# A nanobody against bacterial 6-carboxy-5,6,7,8-tetrahydropterin synthase

Target sequence: MKLEVYREVQFSSAHRLRNYRGKCENLHGHNWRVRLFVTREKLDETGFVMDFKVLDAVLKDIMELLDHKDLNSLKEFETVNPTAENIALLVFRLAEEKISVIDKEAKVSKVCVWESDKSCAIVEA

Starting nanobody, numbered sequentially: EVQLQASGGGLVQAGGSLRLSCAASRSIFNAFLMGWYRQAPGKQRELVASILRDDVTYYPDSVKGRFAISRDNAENTVYLQMNSLKPEDTAVYYCNTLTSSSRQFWGQGTQVTVSS

Folding the sequences together gives this model.
């Protein structure tokens, strides 16, 4: 049986798409929405997959990297465009690195990143 | 400059208590996570406590309710209070820190021995 929980946060940042014809080639901003999903095969003694406070701490740390930034100026986006897909991949990697140190039995299963209400990129394990 | 230095180990009878300290340099103290691990002979290193930013703590079931992690930001020091110690808590205890960029730093270990 697979049990899964998530937490959601938002950040506000600007980006542009290098080597792209259209409006997105120019710097513009979004209110990005991020969901981080974590799974565990067996609940802990408290009955958690992972305490929501712990998930919030992980997300807060990652958002400090991304929030109120020009994403194209971040080292993580020097060689790739900061698309919703690449933002989701970065969030997935950073979350996995942090969660694996905290709890070996918990795993990142999915990250969802919304560029807008109708546009979402999803990374699944 | 020494980045992480763990101390406070020793020999204690079962049911007793010990307090471990880990002094960190200022450059790594404001990391995402500071934690305590232990390694018994022939076993893999395992997490026993972590403290995240905003003092959110995490404990595995094996020590929950017996161990408490805390920190003193003025002294750049993290503590592990170990109560109700059992012989199976015998191990070398290590402190570590994990930065926001996912780099880990480890201190020297301190031996904890719990006699029956």

Every structure and binding outcome here is computed, not measured.

## CDR2 and the neighbouring loops

Design 1 is L52→S/D54→N/L98→F. In the starting nanobody, our first reference, L52 rests on target A57, D54 pairs with target K60, and L98 lies against target K98 and V101. The substitutions make predicted binding much weaker. No reliable pose emerges; losing nonpolar contacts and a salt bridge together may be the cause.

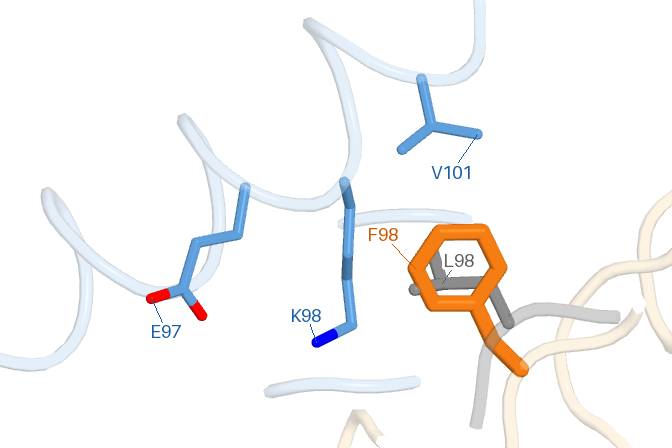
L98→F overlaid on the earlier pose, with the old side chain gray, the new one orange, and target E97, K98 and V101 blue. Dashes in these pictures mark polar contacts in a single prediction; a bond that most other predictions lack is treated as absent in the text.

Design 2 is D54→Y/Y58→L/S101→Y. Binder D54 pairs with target K60, Y58 touches target I102 and hydrogen-bonds to D103, and S101 has no steady partner. The variant is expected to surpass the reference in binding, and replaces it. Y54 covers target A57 and K60 and bonds to E64, L58 meets target V54 and I102, and Y101 reaches target L65 and E76. The added packing plausibly outweighs contacts lost at binder L33 and Y37.

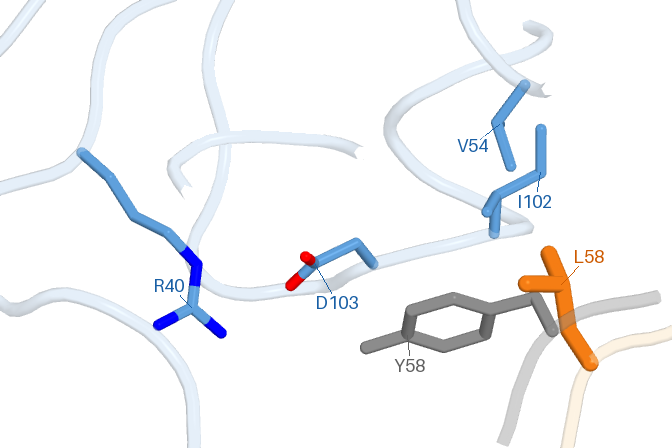
Y58→L beside target R40, V54, I102 and D103.

Design 3 is F32→D/R53→N/Y54→D. Binder F32 sits among target V58, D61, K98 and I102, R53 forms salt bridges with target D61 and E64, and Y54 covers target A57 and K60. The computed verdict is strongly destabilizing for binding. The complex cannot be placed confidently, but adding two acids and removing an arginine probably suits these target carboxylates poorly.

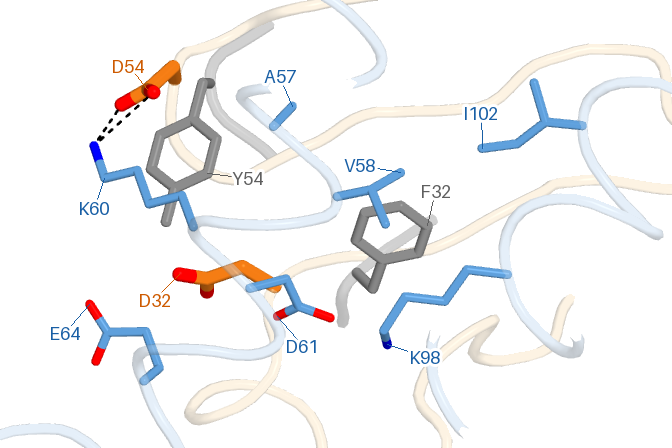
F32→D/Y54→D with target A57, V58, K60, D61, E64, K98 and I102.

## The CDR3 tip

Design 4 is S102→N, replacing a serine that touches and hydrogen-bonds to target E97. The substitution makes predicted binding stronger and is carried forward. N102 still rests on target E97 and now bonds to K98 and the backbone of L94. Its longer amide, both donor and acceptor, likely bridges these partners better than a hydroxyl.

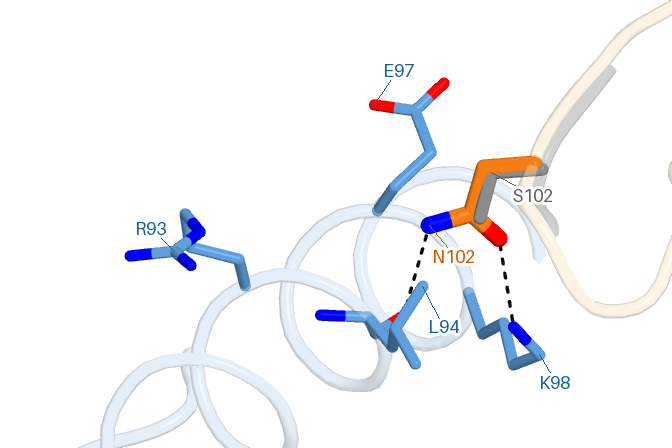
S102→N among target R93, L94, E97 and K98.

Design 5 is Y101→G/N102→S. Binder Y101 lies on target L65 and bonds to E76, while N102 holds the contacts just described. The variant is expected to fall far short of the reference in binding. G101 finds no lasting partner, and S102 bonds to target E97 and K98 but misses L94. Lost ring packing and a looser loop could both contribute.

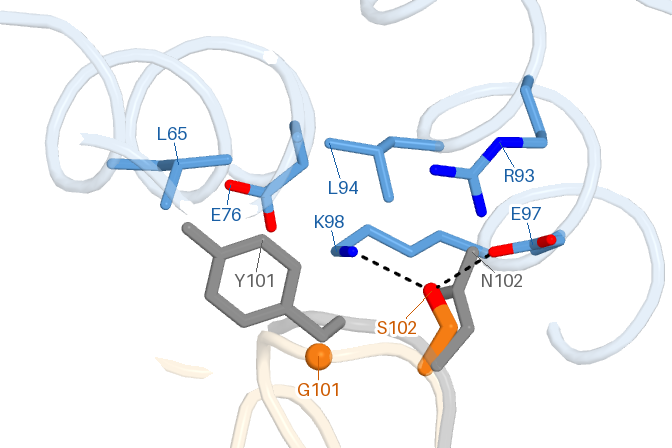
Y101→G/N102→S with target L65, E76, R93, L94, E97 and K98.

## Along the target helices

Design 6 is R53→Y/Y54→K. Binder R53 pairs with target D61 and E64, and Y54 touches target A57, K60 and E64. The computed verdict is roughly neutral for binding, so the reference stays. Y53 spreads over all four target residues and bonds to E64, while K54 makes no steady contact. The relocated ring seems to compensate for what is lost.

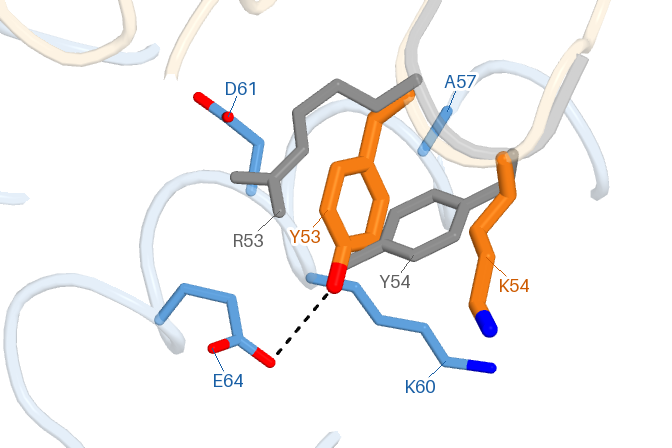
R53→Y/Y54→K beside target A57, K60, D61 and E64.

Design 7 is L33→F/Y101→N. Binder L33 only grazes target V101 and I102, and Y101 engages target L65 and E76. The pair makes modelled binding weaker. F33 reaches target V101, but N101 has no stable partner and CDR2 loses its polar links to target E64. Asparagine is probably too short to replace the tyrosine.

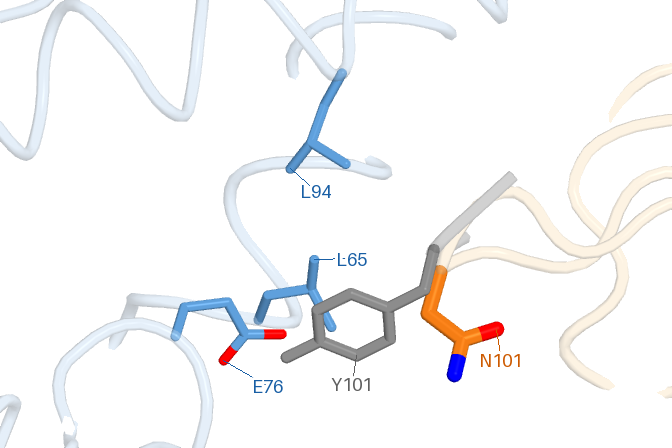
Y101→N near target L65, E76 and L94.

Design 8 is L33→R/Y54→W. Binder L33 skims target V101 and I102, and Y54 touches target A57, K60 and E64. The variant is expected to roughly equal the reference in binding and is not kept. R33 leans on target V101 and I102, and W54 covers target A57, K60 and D61. These gains may offset the lost bond to target E64 and binder F32's lost contact with target I102.

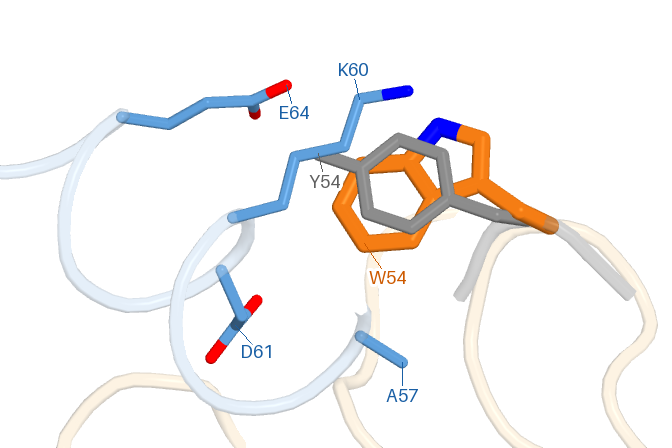
Y54→W over target A57, K60, D61 and E64.

## The body of CDR3

Design 9 is S100→K. The serine hydrogen-bonds to target D61, touches L65, and bonds through its backbone to K98. The computed verdict is destabilizing for binding. K100 only brushes those residues, and binder Y101 loses its packing on target L65 and E76. Despite the nearby acids, lysine appears too long for this spot.

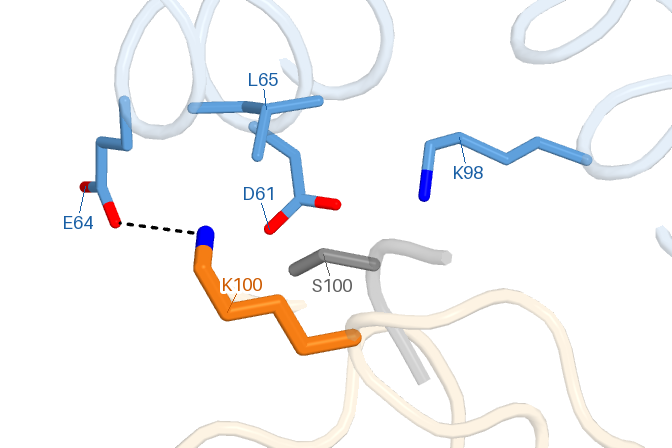
S100→K with target D61, E64, L65 and K98.

Design 10 is Y54→P/Y101→S/N102→R. Binder Y54 covers target A57 and K60, Y101 meets target L65 and E76, and N102 links target L94 and K98. The substitutions make predicted binding much weaker. There is no dependable pose to interpret, though removing both rings is a plausible cost.

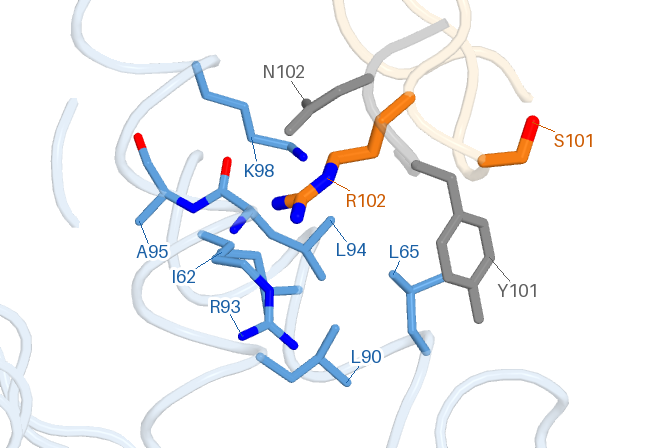
Y101→S/N102→R overlaid on the earlier pose, with target I62, L65, L90, R93, L94, A95 and K98.

Design 11 is T99→S/N102→S. Binder T99 hardly reaches target K98, while N102 bonds to target L94 and K98. The variant is expected to fall short of the reference in binding. S99 stays marginal, and S102 engages only target E97. This fits the preference for asparagine seen in design 4, although T99→S may contribute.

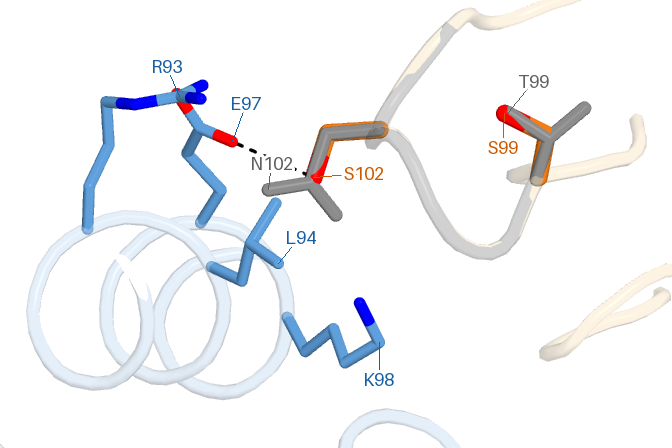
T99→S/N102→S near target R93, L94, E97 and K98.

Design 12 is L58→M/S100→L. Binder L58 contacts target V54 and I102, and S100 touches target D61, L65 and K98. The computed verdict is strongly destabilizing for binding. M58 keeps both partners, whereas L100 retains only target L65. The serine's two missing hydrogen bonds are the likelier explanation.

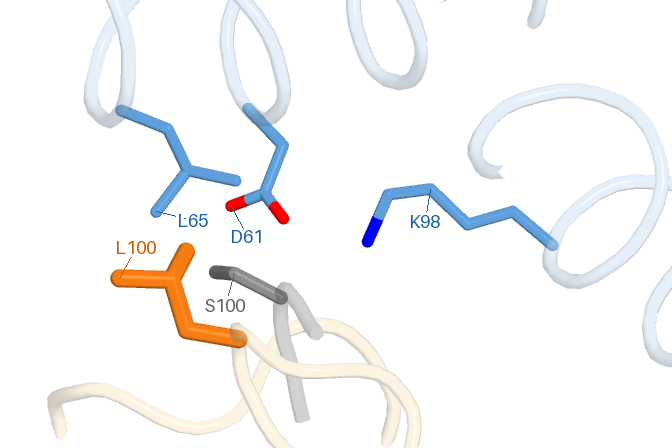
S100→L beside target D61, L65 and K98.

## The CDR1 edge

Design 13 is F29→S/A31→M, at two binder positions without steady target contact. The pair makes predicted binding stronger and enters the reference. Neither new residue engages the target. Binder R53 trades its salt bridge to target E64 for packing, and F32 leaves target I102. These contacts do not explain the gain.

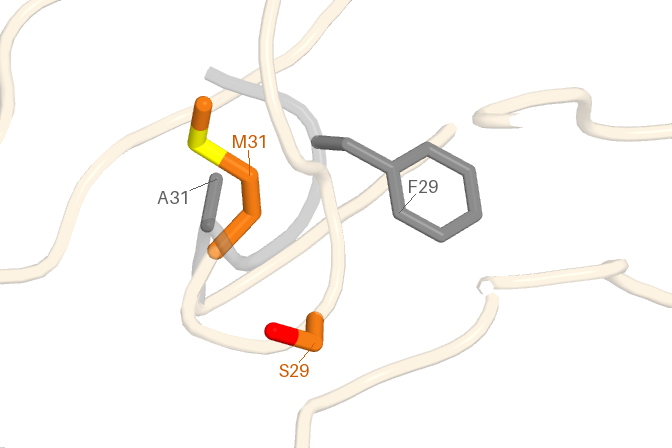
F29→S/A31→M with the old binder overlaid on the new pose and no target residue close enough to draw.

## CDR3 and the flanking contacts

Design 14 is L98→V/N102→F. Binder L98 lies against target K98 and V101, and N102 now bonds to target L94, E97 and K98. The variant is expected to bind less well than the reference. V98 loses steady contact, and F102 covers target E97, K98 and V101 without hydrogen bonds. The ring apparently cannot repay both losses.

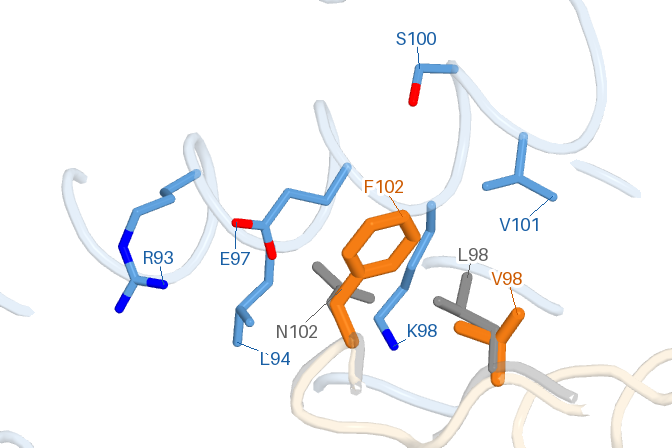
L98→V/N102→F with target R93, L94, E97, K98, S100 and V101.

Design 15 is L33→M/Y54→E/N102→I. Binder L33 grazes target V101 and I102, Y54 covers target A57 and bonds to the K60 backbone, and N102 links target L94, E97 and K98. The computed verdict is strongly destabilizing for binding. M33 touches target V101, E54 pairs with target K60, and I102 rests on target E97 and K98. A salt bridge seems a poor exchange for the ring and the amide's bonds.

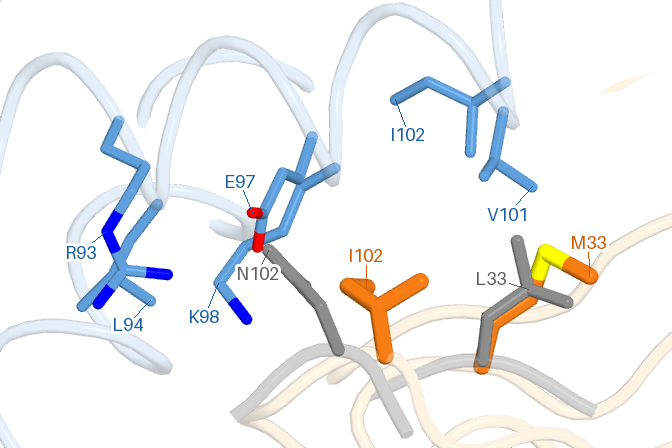
L33→M/N102→I among target R93, L94, E97, K98, V101 and I102.

Design 16 is L58→Y/Y101→R/N102→S. Binder L58 meets target V54 and I102, Y101 meets target L65 and E76, and N102 links target L94, E97 and K98. The substitutions make modelled binding much weaker. R101 keeps its packing and forms a salt bridge with target E76, but Y58 scarcely reaches target I102 and S102 holds only target E97. Those losses, with others in CDR2, probably dominate.

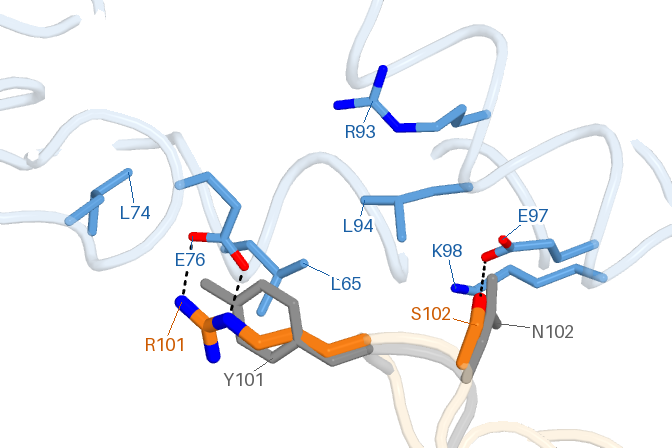
Y101→R/N102→S with target L65, L74, E76, R93, L94, E97 and K98.

Design 17 is L98→F/S100→G. Binder L98 touches target K98 and V101, and S100 engages target D61, L65 and K98. The variant is expected to fall far short of the reference in binding. F98 adds contact with target E97, but G100 loses all the serine's interactions. That loss may be responsible, though the larger ring could also shift the loop.

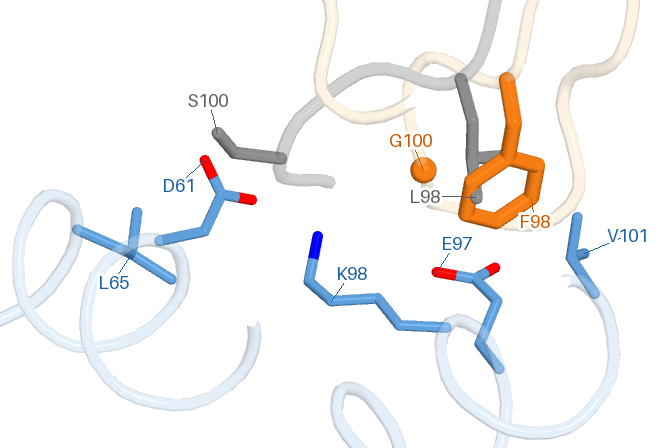
L98→F/S100→G beside target D61, L65, E97, K98 and V101.

## The whole interface

Design 13 is the best overall, carrying F29→S/A31→M/D54→Y/Y58→L/S101→Y/S102→N. It is predicted to bind far better than the start, with a confidently modelled interface.

Final sequence: EVQLQASGGGLVQAGGSLRLSCAASRSISNMFLMGWYRQAPGKQRELVASILRYDVTLYPDSVKGRFAISRDNAENTVYLQMNSLKPEDTAVYYCNTLTSYNRQFWGQGTQVTVSS

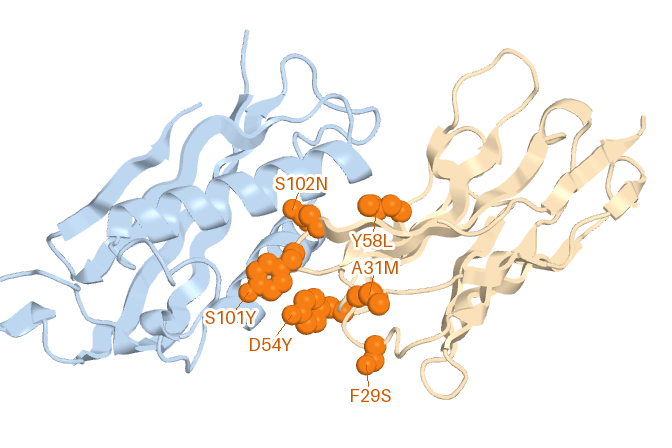
The final complex, with the target pale blue, the binder pale orange, and side chains that differ from the start as orange spheres.

The predictions favor nonpolar packing along the target helices: binder F32 on target V58 and K98, L52 on target A57, L58 on target V54 and I102, and L98 on target K98 and V101. They also favor a CDR2 aromatic ring over target A57 and K60, with binder R53 paired to target D61, although the Y53/K54 combination fares about as well.

In CDR3 they favor a small hydrogen-bonding serine at 100 for target D61 and K98, tyrosine at 101 for target L65 and E76, and asparagine at 102 for target L94, E97 and K98. Binder S29 and M31 are favored together, for no evident reason.

The predictions disfavor bulky residues or glycine at binder position 100, short side chains at 101, replacing the amide at 102, and acids at 32 or 54. Only S102→N and S100→K are tested alone, so the other preferences are inferred from combinations.